# Design review: a nanobody against a Sphingomonas alpha/beta hydrolase family protein

Target, the Sphingomonas alpha/beta hydrolase family protein: MPDVYKIFIGGGGDDWFSHIVESYAEQYRKSNPTYQCPYFSWTAGSGIVSTLENAAKGSFITVIGHSYGADTAFSAIQRGRPVNTLISIDPVGRFRPAWATISGRCLTWLNVRAEPSVGNRSTDDTIASLGGKYPPPPAPGQPGAPTYALTADATHGAFSQMMRTSTSNGISGKSLLGGHGV

Starting nanobody (VHH), numbered sequentially rather than by an antibody scheme: QVQLVETGGGLVQAGGSLRLSCAASGSTSSVSSMGWFRQAPGKEREFVATIYFEFGPKYYADSVKGRFTISRDNGKNMVYLQMHSLKPEDTAIYYCAAKKPGYSTSRRRRLYWGQGTQVTVSS

The two are predicted to dock like this:
Amino acid sequence: MPDVYKIFIGGGGDDWFSHIVESYAEQYRKSNPTYQCPYFSWTAGSGIVSTLENAAKGSFITVIGHSYGADTAFSAIQRGRPVNTLISIDPVGRFRPAWATISGRCLTWLNVRAEPSVGNRSTDDTIASLGGKYPPPPAPGQPGAPTYALTADATHGAFSQMMRTSTSNGISGKSLLGGHGV
Amino acid sequence: QVQLVETGGGLVQAGGSLRLSCAASGSTSSVSSMGWFRQAPGKEREFVATIYFEFGPKYYADSVKGRFTISRDNGKNMVYLQMHSLKPEDTAIYYCAAKKPGYSTSRRRRLYWGQGTQVTVSS
């Protein structure tokens, strides 16, 4: 059986205090003990690229990034090898990713953005604004687009909620995490 | 190994200011972020502030936002916590921490800790 990698990348503060992505990865790893489920902070780009380059040919590789961690995922894919699945949750960063390169190096790419309604805004959305935002990727069907694009009525920090947000036919970050390991 | 030494603690009246310093030495070239925790008597150690060296983003606990500022010198080896409008509730031992980037299959963190410096805020 091919090796299965589920690479989780946390955003700003995740590795210091919030542990939103880190805790999600920990629970996922406990439920999937035969997968390689490393967690990286958004500052660990070189370690992520090394993980991608050292994975055996034919490995099933999913990369999951939140906030600054999604930006690190984009950078690692631009620098490294193709992956099976990219799940980018409310990405923020200083420099626009090369959307065409990312699209060309992912078999499946789900992008989820947080757009809370006025009554559903929080301090988390202020943090996303401070992290900088680039324009979203092209719409699905266009060159450089993700395979699926979703907008969630969720705060920037609501990683678990955004992972459960789905298309009308059930495609979500959570469903994509499970689909490629078999 | 990374060694961290905190200085600048002391006794200050409520409403006053204090500046803590943290000097990092040893294998510091791969340190990616530094921060501060504090521990009051009878309480668990709590996060105060962090600064990432790449791009410089800073994060603060809600209890200190607007009153504390984390910063670093032009190199990687000195980090500061400027504290203003101090309250008796800020009384604690303040610990500097440093982190190298890394891969983890568990919640075990790659944190290096200082021995702490006492801050006491009198009313």
């Amino acid at each position: 059986m091919p090796d299965v990698y589920k690479i989780f990348i946390g955003g700003g503060g995740d590795d210091w205090f919030s542990h939103i992505v880190e805790s999600y990865a920990e629970q996922y790893r406990k439920s999937n003990p035969t997968y390689q489920c490393p967690y990286f902070s958004w500052t660990a780009g070189s370690g992520i690229v090394s993980t991608l380059e050292n994975a055996a040919k034919g490995s099933f590789i999913t990369v999951i990034g939140h906030s600054y961690g999604a930006d690190t995922a984009f950078s690692a894919i631009q620098r490294g090898r193709p992956v099976n699945t990219l799940i980018s949750i409310d990405p923020v960063g200083r420099f626009r990713p090369a959307w065409a390169t990312i699209s060309g190096r992912c078999l499946t790419w789900l992008n989820v953005r947080a757009e809370p309604s006025v009554g559903n805004r929080s301090t988390d959305d202020t943090i996303a604004s401070l992290g900088g935002k680039y324009p979203p990727p092209p719409a699905p069907g266009q060159p450089g687009a993700p395979t699926y694009a979703l907008t969630a009525d969720a705060t920037h920090g609501a990683f678990s909620q955004m992972m459960r947000t789905s298309t009308s036919n059930g495609i979500s970050g959570k469903s994509l995490l499970g689909g490629h390991g078999v | 190994q990374v060694q961290l030494v905190e200085t600048g603690g002391g006794l200050v009246q409520a409403g006053g200011s204090l500046r803590l310093s943290c000097a990092a030495s040893g294998s510091t070239s791969s340190v990616s972020s530094m921060g501060w925790f504090r521990q009051a008597p009878g309480k668990e150690r709590e996060f105060v502030a962090t600064i990432y060296f790449e791009f410089g983003p800073k994060y603060y606990a809600d209890s200190v936002k607007g009153r504390f500022t984390i910063s670093r010198d032009n190199g990687k080896n000195m980090v500061y916590l400027q504290m203003h409008s101090l309250k008796p509730e800020d009384t604690a031992i303040y610990y500097c921490a440093a982190k190298k980037p890394g891969y983890s299959t568990s919640r075990r963190r790659r944190l290096y800790w200082g021995q702490g410096t006492q801050v006491t805020v009198s009313s």

All structures and effects on binding described here were predicted by computation, not measured.

## Round 1: K99→A

Binder K99, in CDR3, lay against target D15 and W16, forming a salt bridge with D15 and a hydrogen bond to its backbone. Cutting it back to alanine was favored by the calculation, and the variant became the incumbent.

A99 touched only W16, while binder Y52 settled against target D15 and binder P101 against target T43. Burying a long, charged side chain beside the tryptophan may have cost more than its polar bonds repaid.

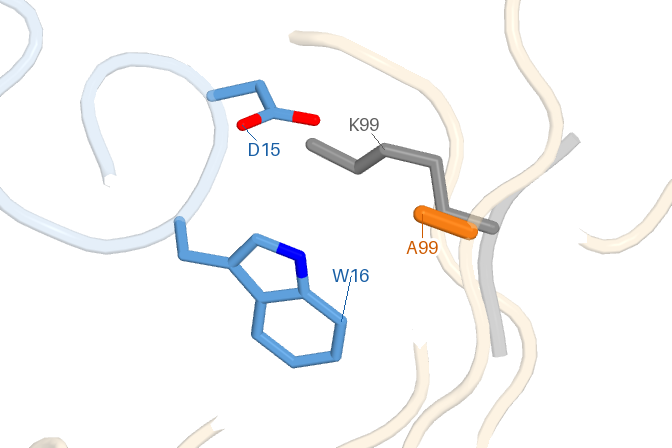
K99→A beside target D15 and W16, with the old side chain gray, the new one orange and target residues blue. These views use one predicted model apiece and draw its polar contacts as dashes; only those that persist from model to model count as bonds in the text.

## Round 2: F55→Y

This edit added a hydroxyl to binder F55, a CDR2 ring resting on target W42, R94 and F95. The variant scored level with the incumbent and was not kept.

Tyrosine had the same partners, suggesting that the ring did the work. Elsewhere, binder R107 picked up contacts with target E22 and S23, without evident benefit.

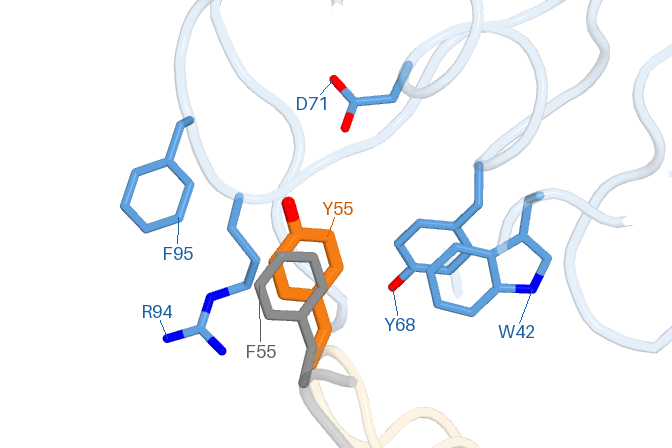
F55→Y among target W42, Y68, D71, R94 and F95.

## Round 3: P57→K and R108→H

Binder P57 in CDR2 touched target W42 and Y68, whereas binder R108 in CDR3 only grazed target E22. Replacing both left the prediction essentially unchanged, so the incumbent stood.

K57 retained Y68 but lost W42, and H108 had no lasting partner. Other binder contacts with target T43 and F95 also lapsed. Neither original side chain appeared essential.

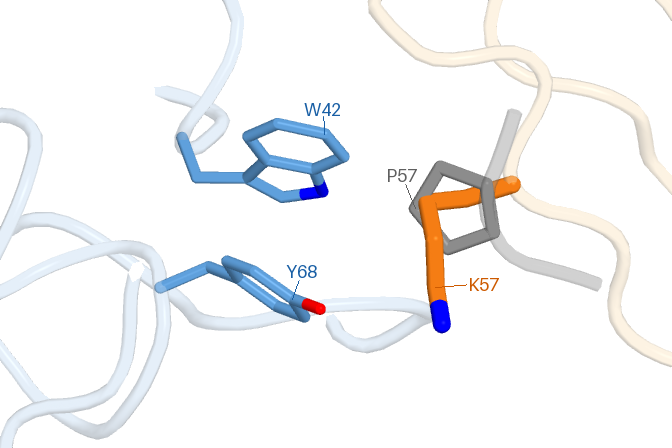
P57→K beside target W42 and Y68.

## Round 4: E54→R and F55→Y

The tyrosine edit returned alongside a charge reversal at its CDR2 neighbor. Binder E54 had brushed target W42, and binder F55 had met W42, R94 and F95. The pair came out ahead in the prediction, and both edits were carried forward.

R54 still hardly reached W42. Y55 added target Y68 and a hydrogen bond from its own backbone to R94. Binder R107 and R110 formed salt bridges with target E22, while binder Y52 and R109 lost packing against target D15. Since F55→Y alone had been neutral, the gain seemed to need E54→R, by itself or with the tyrosine. Removing a negative charge near an acidic target surface was one plausible reason.

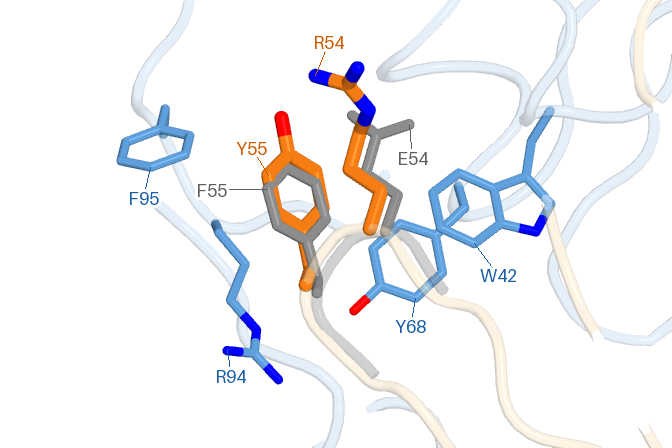
E54→R and F55→Y with target W42, Y68, R94 and F95.

## Round 5: Y52→Q

Binder Y52 in CDR2 nestled among target G12, G13, W16, W42 and T43, hydrogen-bonding to D15 and the G13 backbone. With glutamine in its place, the design scored far below the incumbent and was dropped.

The nanobody could no longer be placed reliably. Glutamine offered hydrogen bonds, but probably lacked the reach and flat surface to fill this space.

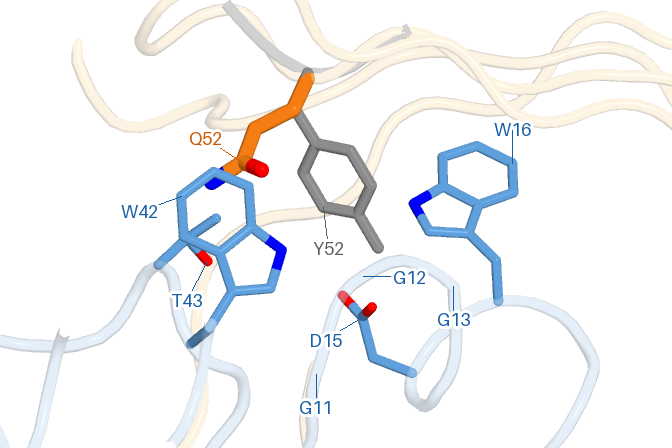
Y52→Q laid onto the earlier pose, with target G13, D15, W16, W42 and nearby residues.

## Round 6: S33→G

Glycine removed the side chain of binder S33 in CDR1, which touched and hydrogen-bonded to target W16. The calculation showed no clear preference, and serine stayed.

G33 made only faint contact with W16, and binder T50 lost its own hydrogen bond to that residue. A new salt bridge from binder R54 to target D71 may have compensated, or the lost bonds may have been worth little.

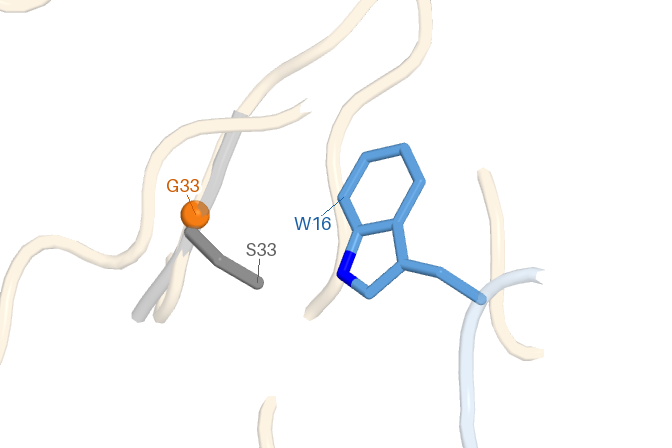
S33→G beside target W16.

## Round 7: Y52→R

Arginine replaced binder Y52, the CDR2 ring lodged between the target's glycine loop, W16 and W42. It underperformed severely in silico, leaving the incumbent in place.

No dependable binding mode emerged. Length and hydrogen-bond donors were apparently no substitute for the rigid phenol ring.

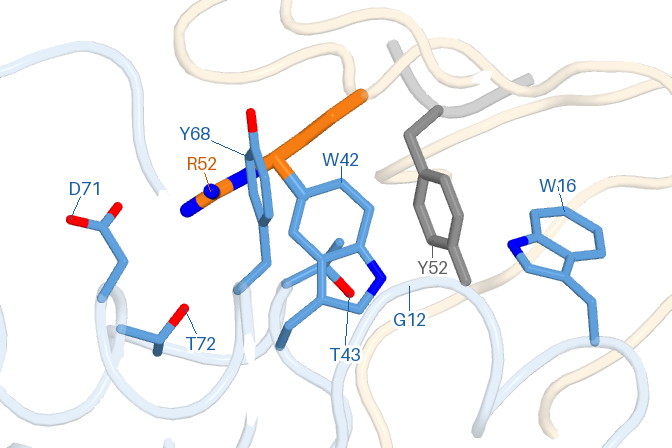
Y52→R with target G12, W16, W42, T43, Y68, D71 and T72.

## Round 8: Y52→A and R107→D

Alanine removed the binder's Y52 ring from the same site, and aspartate reversed the charge of binder R107 in CDR3. That arginine had touched target H19, hydrogen-bonded to S23 and formed salt bridges with E22 and E26. The combination was strongly disfavored by the calculation and was discarded.

The modelled complex was too uncertain to read. An empty space at position 52 and an acid facing glutamates were both plausible liabilities. Given the earlier Y52 results, losing the ring could have sufficed, so the cost of R107→D remained unknown.

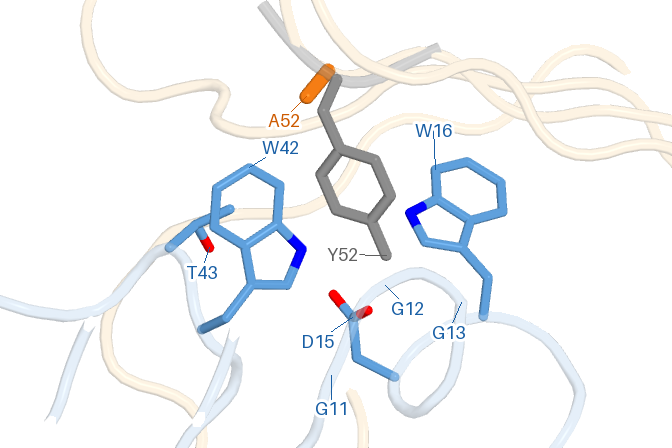
Y52→A laid onto the earlier pose, with target G13, D15, W16, W42 and nearby residues.

## Round 9: Y59→F

Binder Y59 in CDR2 leaned on target G12, F17 and I127, and this edit deleted only its hydroxyl. The change was expected to hurt binding greatly, so tyrosine was retained.

The pose shifted, with F59 meeting target Y68, I127, L130 and G131. Binder F47 left target W16, binder Y52 left target G12, and binder S32 lost its hydrogen bond to target T43. The hydroxyl may have helped set the orientation, although no hydrogen bond from it to the target was seen to explain this.

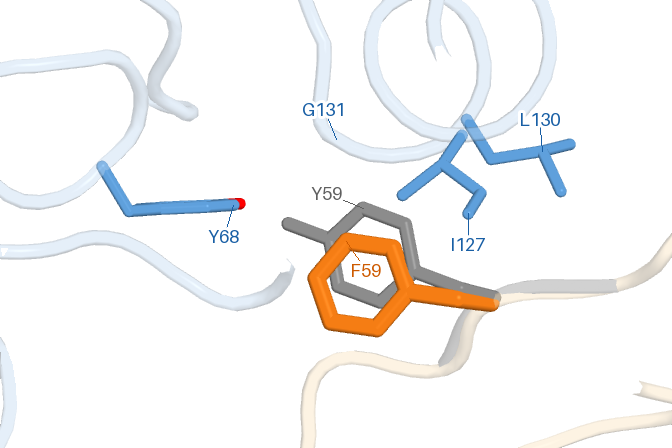
Y59→F with target Y68, I127, L130 and G131, the old binder laid onto the new pose.

## Round 10: S32→Q and G35→L

Both edits enlarged CDR1 residues. Binder S32 had hydrogen-bonded to target T43, and binder G35 sat just within reach of target W16. This variant came out far behind in the prediction and was set aside.

Q32 touched T43 without the hydrogen bond. L35 reached W16, but binder S33 and F37 lost hold of it, and CDR3 made new contacts with target W16, P38 and S41. Leucine may have crowded the tryptophan's pocket, though the two edits were not separated.

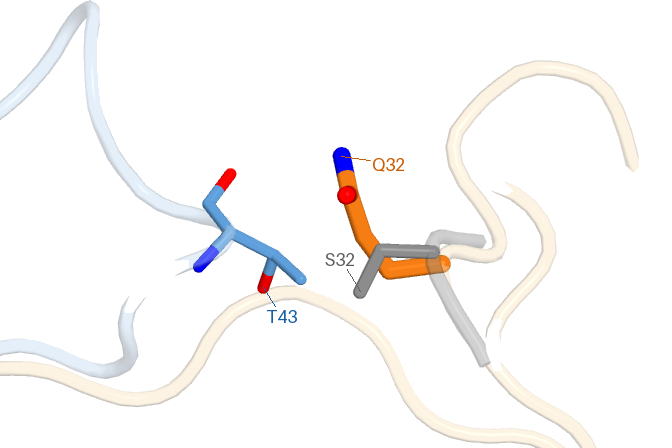
S32→Q beside target T43.

## Round 11: L111→F

Binder L111, late in CDR3, lay against target W16. Phenylalanine there outperformed leucine in silico and joined the incumbent.

F111 had the same partner, while binder P101 drew away from target T43 and A44. With no new partner to explain the gain, a closer fit between the aromatic rings was a reasonable inference.

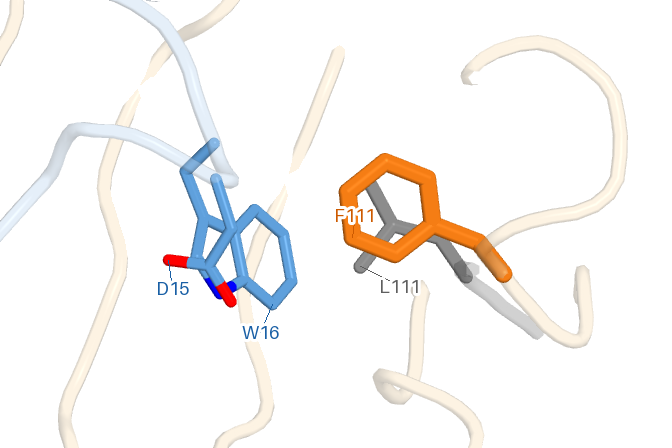
L111→F beside target D15 and W16.

## Round 12: A99→G and R110→F

In CDR3, binder A99 lightly contacted target D15 and W16. Binder R110 rested on D15, hydrogen-bonded to its backbone and formed a salt bridge with target E22. The double edit scored far below the incumbent and went no further.

The prediction gave no trustworthy pose. Phenylalanine could not supply arginine's polar bonds, and glycine may have loosened the loop, so either edit could have been responsible.

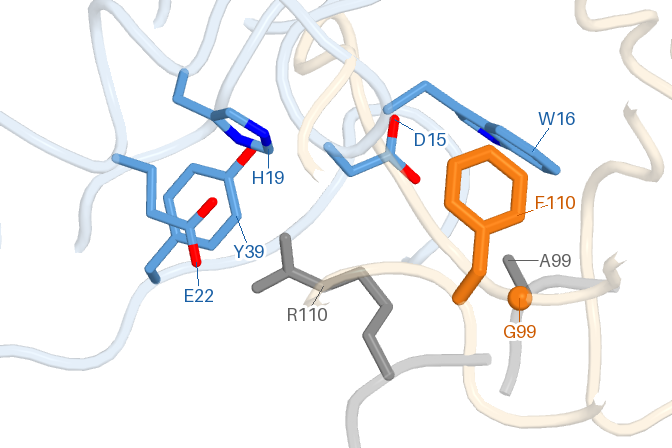
A99→G and R110→F laid onto the earlier pose, with target D15, W16, H19, E22 and Y39.

## Round 13: R54→I

Binder R54 in CDR2, by now lying against target W42, was exchanged for isoleucine. The two were about even in silico, and arginine remained.

I54 touched target W42 and T43, while binder Y52 lost contact with target G12. A positive charge thus seemed unnecessary here, consistent with round 4 having benefited from the removal of glutamate.

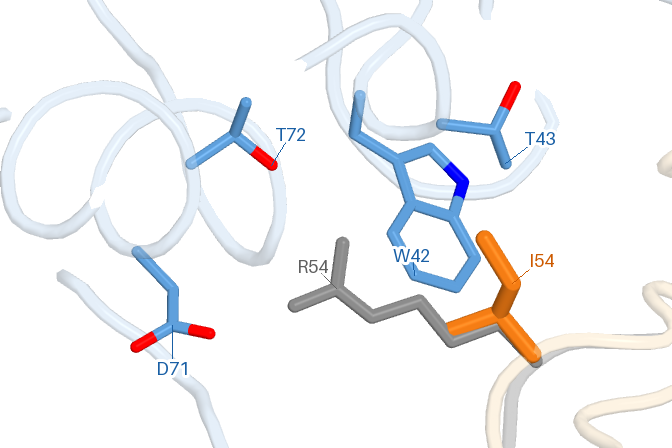
R54→I with target W42, T43, D71 and T72.

## Round 14: S104→N and R107→K

In CDR3, binder S104 shared a backbone hydrogen bond with target Y39, and binder R107 engaged target H19, E22, S23 and E26. Together the edits were expected neither to help nor to hurt, and they were not adopted.

N104 only skimmed Y39. K107 stayed against H19 and E22 without the salt bridges or hydrogen bond, and binder Y55 lost its backbone bond to target R94. These polar links may have added little because water competed for them.

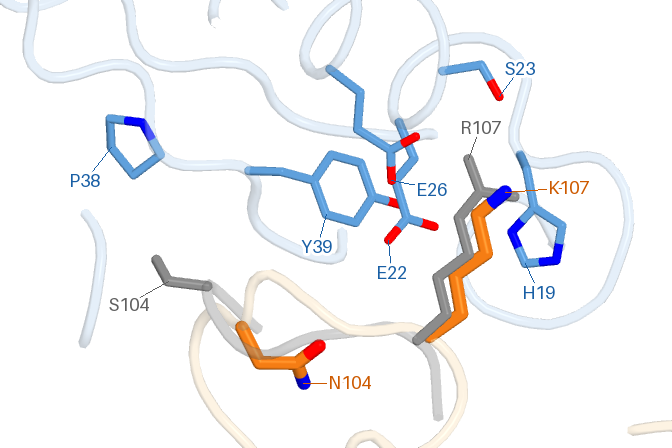
S104→N and R107→K with target H19, E22, S23, E26, P38 and Y39.

## Round 15: S33→V and Y103→W

Bulk was added at binder S33 in CDR1, a hydrogen-bond partner of target W16, and at binder Y103 in CDR3, which rested on target F40. The calculation heavily disfavored the pair, and the incumbent held.

Both new residues kept those neighbors, but V33 made no hydrogen bond. Binder Y52 lost contact with W16, and binder R107 lost packing against target H19 and E22. Because glycine had been tolerated at position 33, crowding by either new side chain seemed a likelier cause than the missing bond.

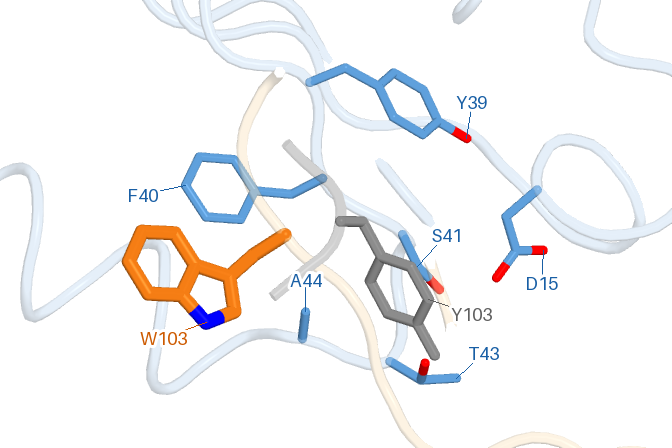
Y103→W with target D15, Y39, F40, S41, T43 and A44.

## Round 16: G35→F and A97→W

Large aromatics replaced binder G35 in CDR1, which scarcely met target W16, and binder A97 in CDR3, which sat directly against it. The variant fell far behind in the prediction and was rejected.

No reliable placement was found. The new rings probably filled the space W16 needed or disturbed the nanobody's fold, and neither could be blamed alone.

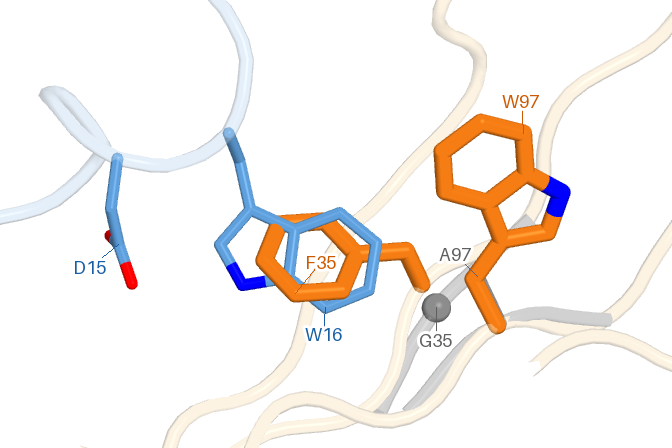
G35→F and A97→W laid onto the earlier pose, with target D15 and W16.

## The final design

The best design was the incumbent from round 11: QVQLVETGGGLVQAGGSLRLSCAASGSTSSVSSMGWFRQAPGKEREFVATIYFRYGPKYYADSVKGRFTISRDNGKNMVYLQMHSLKPEDTAIYYCAAAKPGYSTSRRRRFYWGQGTQVTVSS

It carried E54→R, F55→Y, K99→A and L111→F, scored far above the starting nanobody, and had a confidently predicted interface.

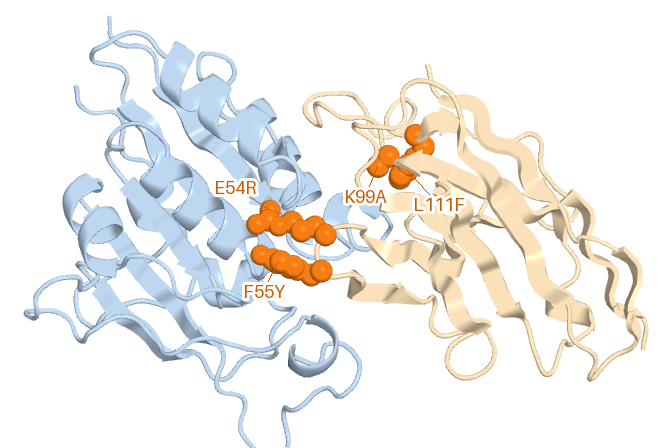
The final complex, with the target pale blue, the binder pale orange and side chains that differ from the start as orange spheres.

## What this target wants from a binder

The predictions favored a roomy, largely hydrophobic pocket for target W16, lined by binder S33, F37, F47, T50, Y52, A97 and F111. Phenylalanine was preferred to leucine at 111, and alanine to lysine at 99, even at the cost of a salt bridge. Every variant that enlarged position 33, 35 or 97 fared much worse, although each carried two edits.

The clearest preferences were for tyrosine at binder positions 52 and 59, beside the target's glycine loop. No replacement tried was tolerated, even phenylalanine at 59. Near target W42, the calculation favored an aromatic ring at binder 55 together with arginine or isoleucine, rather than glutamate, at 54.

Facing target D15, E22 and E26, the favored designs kept basic residues at binder 107 and 110, with lysine acceptable at 107. Aspartate at 107, phenylalanine at 110 and glycine at 99 looked worth avoiding, on the evidence of paired edits only. Binder positions 57, 104 and 108 accepted the changes tried, with no predicted gain.